A single methionine, exposed near the tail of a small protein, draws much of this nanobody's attention. It is greasy and flexible, and it lies beside a glycine-rich stretch and close to a run of acidic residues. A binder here has to satisfy oil and charge within a short distance. The protein is NADH dehydrogenase subunit E from Phyllobacteriaceae, a part of respiratory complex I, and the sequence shown may be only one domain of it.

The target sequence: MVEAPVGLQPEDFRQPASIERPETPDDLKAISRIGPKLEQVLNDLGIWTYGQIAGWTAEEVAWADDYLGFKGRIGRDDWIGQAAMLAGGN

The starting nanobody: QVQLVESGGGSVQAGGSLRLSCAASGSNFSDLSVGWYRQAPGKQRELVAAIFTNGNTHYADFVKGRFTISRDNAKNTVYLQMNSLKPEDTAVYYCKAVKVGRFYPRGYYDYWGQGTQVTVSS

The structures and outcomes below were all computed, the outcomes coming from a model's own rating of each interface; nothing was measured in a laboratory. Numbering simply runs along each chain, without an antibody scheme.

The methionine is Met85. In the starting pose, the binder's Tyr37 and Leu47 (framework), Ala50 and Phe52 (CDR2), and Lys96 and Val98 (CDR3) all packed against it. Nearby, the binder's Ser33 and Thr53 hydrogen-bonded to the target's Asp78, while Val100 and Tyr108 in CDR3 lay against the target's Ile80.

The first variant combined G35R in CDR1 with K96F and Y104N in CDR3. It was a far poorer predicted binder, so the parent sequence stayed as it was. In the parent, Lys96 hydrogen-bonded to the backbone of the target's Ala84 and Gly88, Tyr104 packed on Thr57, and Gly35 only grazed Met85. The model could not settle on a docked position for the variant. Phenylalanine cannot replace lysine's side-chain hydrogen bonds, which may have contributed, but the three replacements cannot be separated.

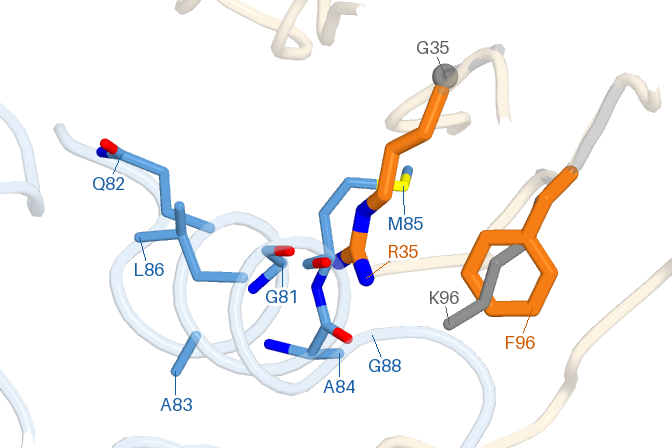
The trio G35R, K96F and Y104N near the target's Met85, Leu86 and Gly88, with the old side chains gray, the new ones orange and the target's residues blue. Each close-up shows one of several predicted models, with close polar atoms joined by dashes; the text counts only contacts that most of the models share.

R106I, in CDR3, was predicted to improve binding and was carried forward. Neither the old arginine nor the new isoleucine held a steady contact with the target. The whole pose shifted, and the binder's Tyr37 lost its packing on Met85. Those contacts do not explain the gain.

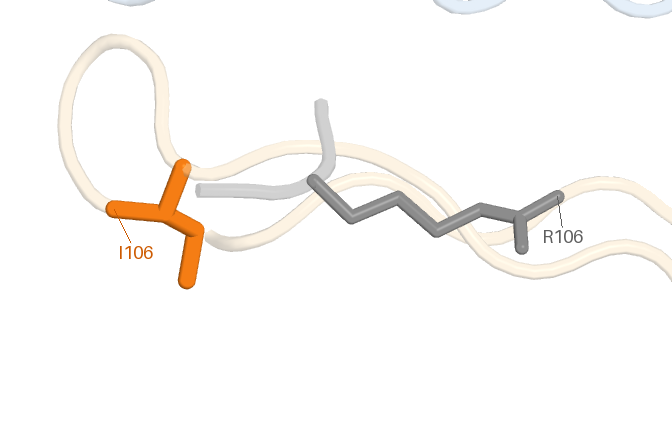
R106I, with no target residue close enough to be drawn.

Next came V34L in CDR1 together with R102Y and Y104R in CDR3. This variant scored above the parent sequence, and all three replacements were kept. Residue 34 brushed Met85 before and after. Arg102 had held nothing steadily, whereas Tyr102 packed on Asp78 and hydrogen-bonded to it. Tyr104 had packed on the target's Pro5; Arg104 instead formed salt bridges with Asp12 and Glu59 and lay against Ala58. The binder's Ile106 now packed on Val61. Positive charge facing acidic residues is a plausible help, though this variant alone cannot say which replacement mattered.

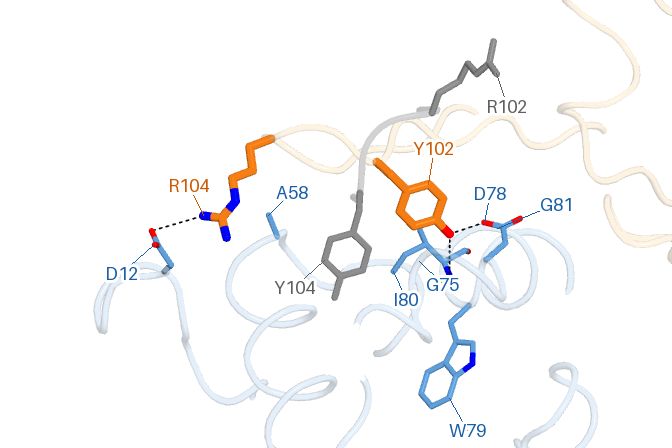
R102Y and Y104R near the target's Asp12, Ala58, Asp78 and Ile80.

N54T in CDR2 was paired with D110H in CDR3. The pair was predicted to strengthen binding, and both replacements joined the parent sequence. Asn54 had only skimmed the target's Ser32, while Thr54 hydrogen-bonded to it. Residue 110 had no steady contact either way. Around them, Tyr37 regained Met85, Leu47 reached Leu86 and Tyr102 hydrogen-bonded to the backbone of Trp79, while Ala50, His58 and Lys96 each gave up a contact. The new bond to Ser32 may have helped, but credit cannot be divided between the two replacements.

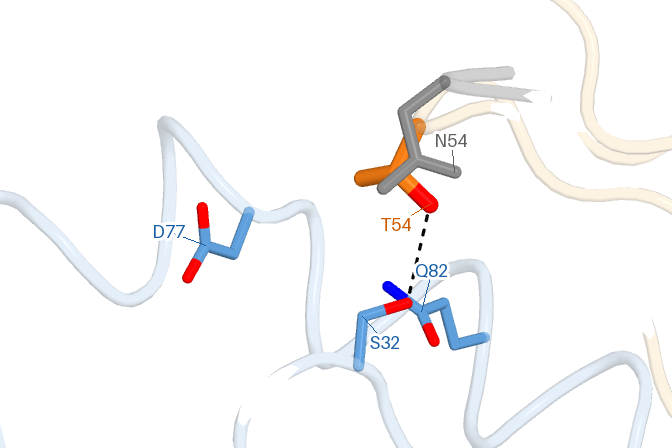
N54T near the target's Ser32, Asp77 and Gln82.

Y102S tested the CDR3 tyrosine by itself. It was a far poorer predicted binder and was dropped. In the parent, Tyr102 packed on the target's Gly75, Asp78 and Ile80, and hydrogen-bonded to Asp78 and to the backbone of Trp79 and Ile80. Ser102 held none of this steadily. Serine keeps a hydroxyl but lacks the aromatic ring, so it was probably too small to do the same job.

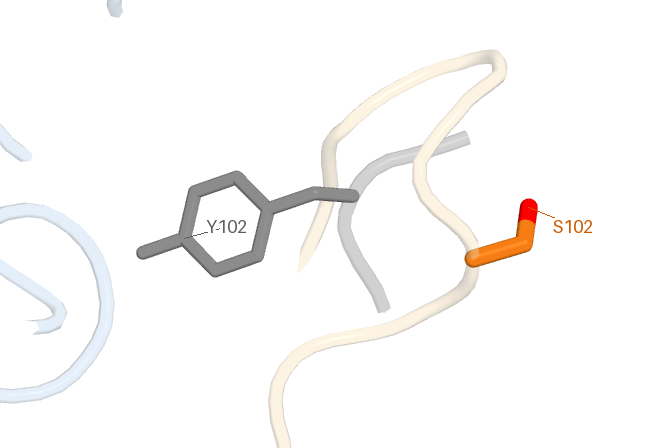
Y102S, with no target residue close enough to be drawn.

With T54R, back in CDR2, predicted binding was essentially unchanged, and Thr54 stayed. The arginine gave up the hydrogen bond to Ser32 and gained a salt bridge with the target's Asp77, but it also sat close to Arg33. Attraction to the acid may have been offset by repulsion between like charges.

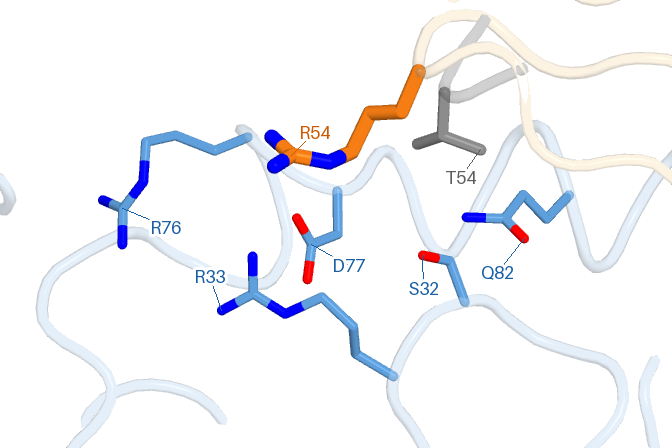
T54R near the target's Ser32, Arg33 and Asp77.

I106A, in CDR3, was predicted to impair binding badly, and Ile106 was retained. By this stage the isoleucine packed on the target's Thr57, Ala58 and Ile80. Alanine still met Thr57 and Ala58 but lost Ile80. Tyr102 picked up packing on Val61 and Ile74, which did not make up for it. The likeliest reason is lost greasy bulk.

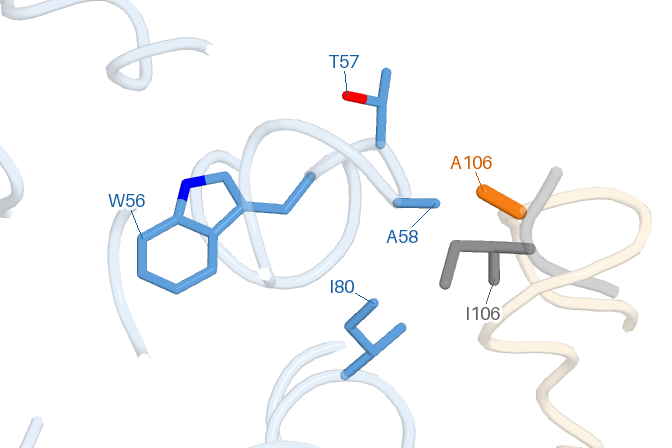
I106A near the target's Trp56, Thr57, Ala58 and Ile80.

T53R placed an arginine in CDR2, beside the target's Asp78. The variant scored far below the parent sequence and was set aside. Thr53 had merely grazed Asp78, and Arg53 packed on it and formed a salt bridge. Yet Tyr37 lost Met85, Leu47 lost Leu86 and Thr54 lost its hydrogen bond to Ser32. A large charged side chain may have disturbed more than its salt bridge repaid.

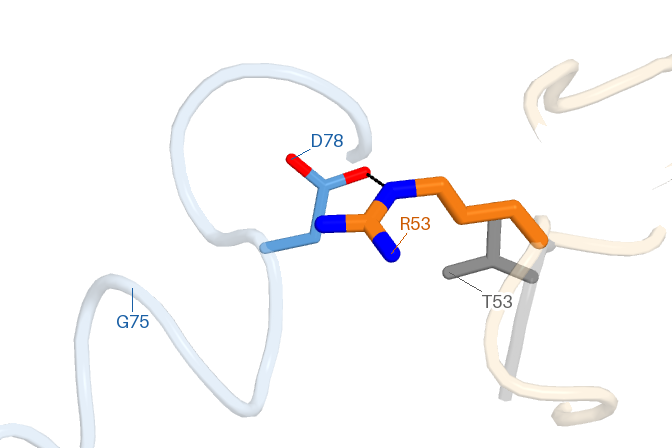
T53R near the target's Gly75 and Asp78.

N56G, also in CDR2, was a better predicted binder and was carried forward. Both the asparagine and the glycine scarcely met the target's Ser32, while neighboring Thr54 gained packing on Arg33. Removing a polar side chain that was doing little may have given its neighbor room, though the contact changes are small.

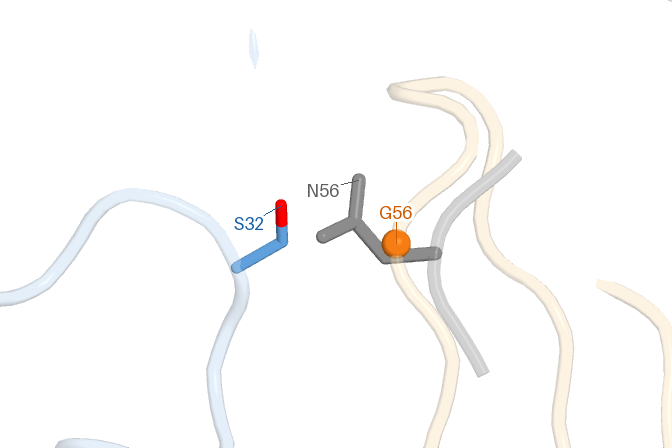
N56G near the target's Ser32.

G107R, in CDR3, left predicted binding about level, and the parent sequence was unchanged. Neither residue held a steady contact. The one difference was that the binder's Arg104 lost its salt bridge with Glu59, apparently at little cost.

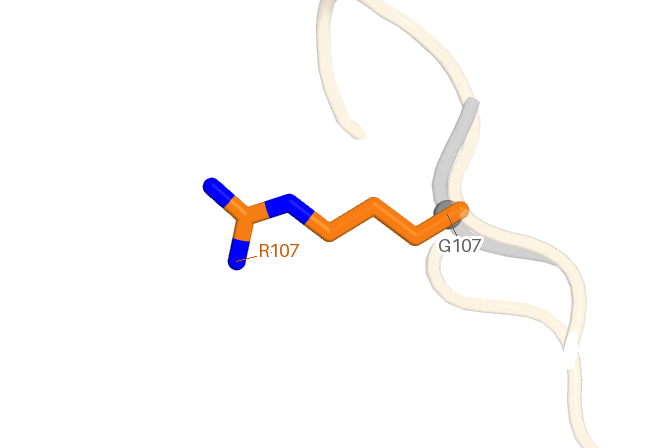
G107R, with no target residue close enough to be drawn.

V100F swapped one greasy CDR3 side chain for a larger one. Predicted binding was much weaker, and Val100 stayed. The valine packed on the target's Ile80; with phenylalanine, the model found no docked position it trusted. The added size may simply not fit.

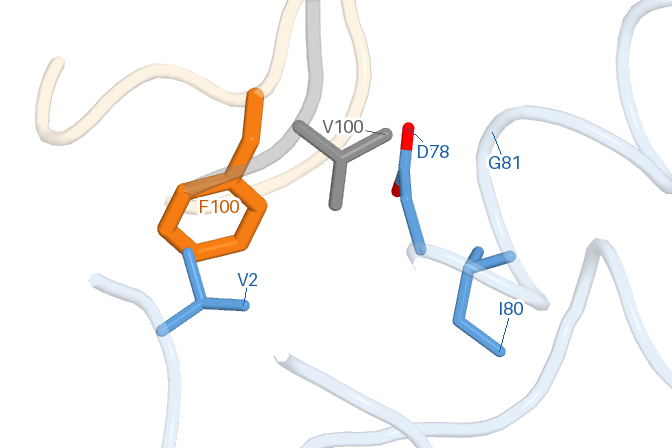
V100F near the target's Val2, Asp78, Ile80 and Gly81.

V100N kept the side chain close to valine's size but made it polar. It too was a far poorer predicted binder, and it was not adopted. Asn100 packed on Asp78 instead of Ile80, and Tyr37 lost Met85, Thr54 lost Arg33 and Tyr102 lost its hydrogen bond to the Trp79 backbone. A polar group is a poor match for isoleucine.

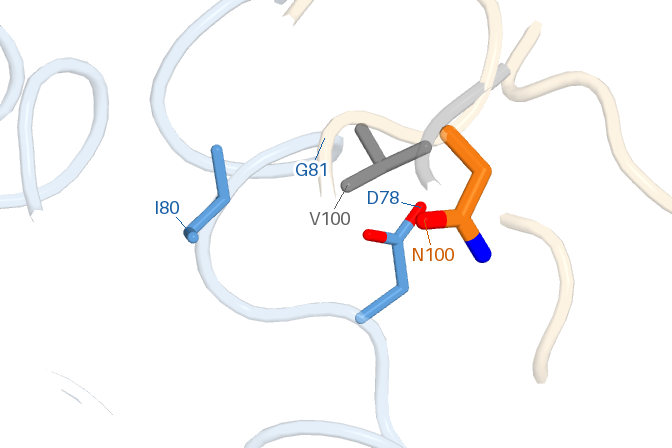
V100N near the target's Asp78, Ile80 and Gly81.

N28D, in CDR1, made no real difference to predicted binding, and Asn28 remained. Neither side chain held the target steadily. Arg104 again lost its salt bridge with Glu59, again without much consequence.

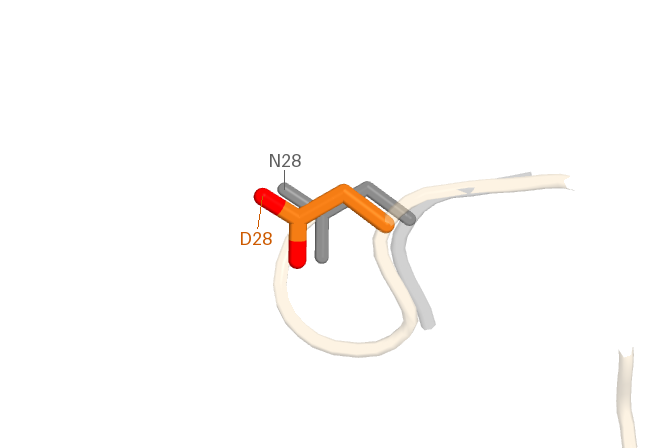
N28D, with no target residue close enough to be drawn.

F52G took the aromatic ring out of CDR2. The variant was predicted to bind far more weakly, so Phe52 was kept. The phenylalanine packed on the target's Gln82, Met85 and Leu86, while glycine only skimmed Gln82. Tyr37 and Leu47 also lost their packing on Met85 and Leu86. With no side chain, glycine had nothing to cover this greasy patch.

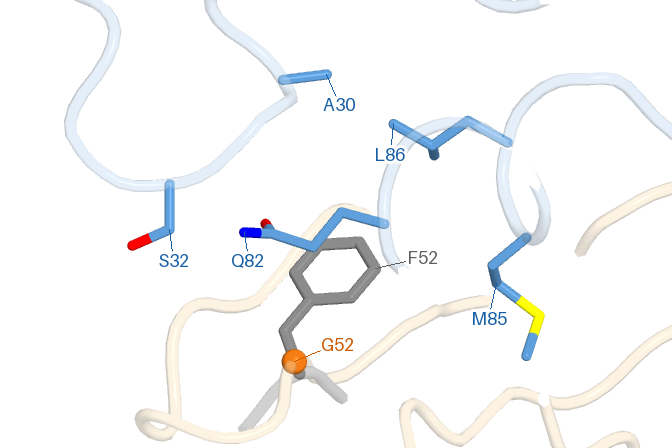
F52G near the target's Ala30, Ser32, Gln82, Met85 and Leu86.

L34Y, in CDR1, scored about level with the parent sequence, and Leu34 stayed. Leucine and tyrosine alike just grazed Met85. Arg104 lost Glu59 here as well.

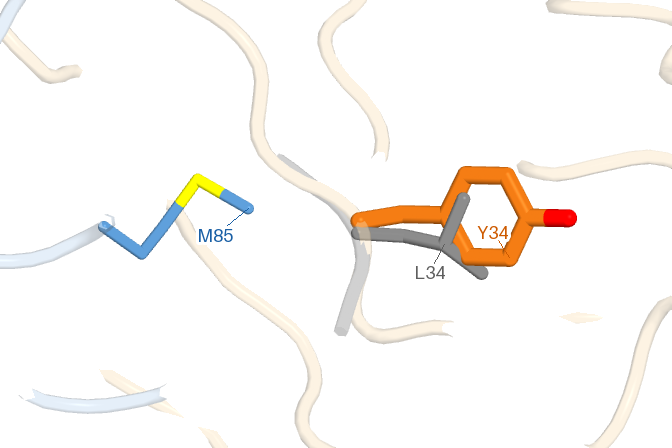
L34Y near the target's Met85.

H110Q, late in CDR3, was a poorer predicted binder and was dropped. His110 lightly touched the target's Asn90, and Gln110 lightly touched Ala84 instead. Elsewhere, Tyr37 lost Met85, Leu47 lost Leu86 and Thr54 lost its packing on Ser32, while Arg45, Ala50 and Lys96 gained contacts. The rearrangement may matter more than the residue's own slight touch.

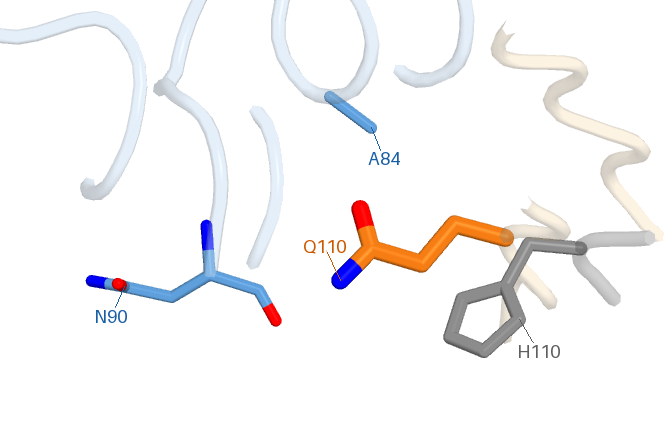
H110Q near the target's Ala84 and Asn90.

Y108V, in CDR3, was predicted to improve binding and entered the parent sequence. Tyr108 had packed on the target's Ala84; Val108 made only light contact with Ala54, Ile80 and Ala84. Ile106 gained packing on Val61. A smaller side chain may have let the loop settle closer, but the contacts give only a partial explanation.

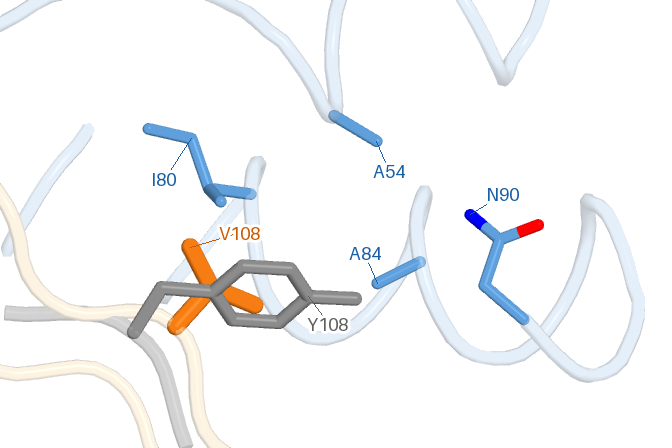
Y108V near the target's Ala54, Ile80, Ala84 and Asn90.

That variant was the best of the series, and by prediction a far stronger binder than the starting nanobody: QVQLVESGGGSVQAGGSLRLSCAASGSNFSDLSLGWYRQAPGKQRELVAAIFTTGGTHYADFVKGRFTISRDNAKNTVYLQMNSLKPEDTAVYYCKAVKVGYFRPIGVYHYWGQGTQVTVSS

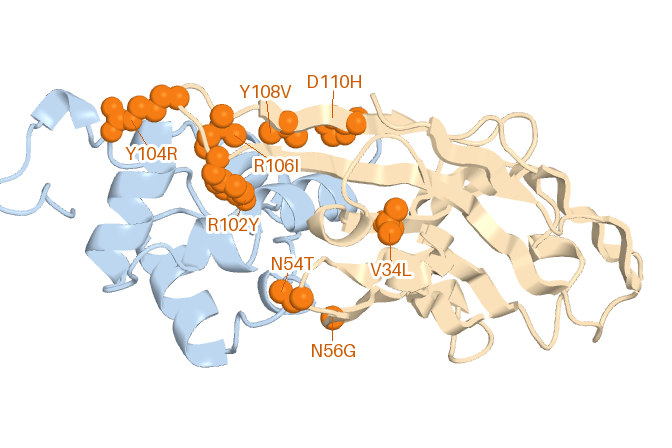
The whole final complex, with the target pale blue, the binder pale orange and the side chains that differ from the start shown as orange spheres.

What does this target want from a binder? The predictions favor greasy side chains of the right size along the face formed by Ile80, Met85 and Leu86. Phe52 should keep its ring. Val100 should stay small and nonpolar, since both a larger and a polar side chain fared far worse. Ile106 needs its bulk, as it did better than arginine and far better than alanine. Val108 was favored over tyrosine.

Beside that face, position 102 calls for an aromatic side chain that can also hydrogen-bond, so that it can serve Asp78 and Ile80 together. Charge needs more care. Arginine at 53 was heavily penalized despite its salt bridge with Asp78, and at 54 it merely equaled threonine. Arg104 arrived alongside other replacements, so its own value is unproven, and losing its link to Glu59 repeatedly cost little.

Glycine was favored at 56, and histidine over glutamine at 110. Positions 28, 34 and 107 tolerated the single replacements tried, so they offer little leverage. Lys96 was changed only in company, which leaves its importance open, while Tyr37, Leu47 and Val98 touch Met85 or Leu86 in the final pose but were never tested. The thing to avoid is judging a replacement by one new contact: the predictions favor those that leave the surrounding packing intact.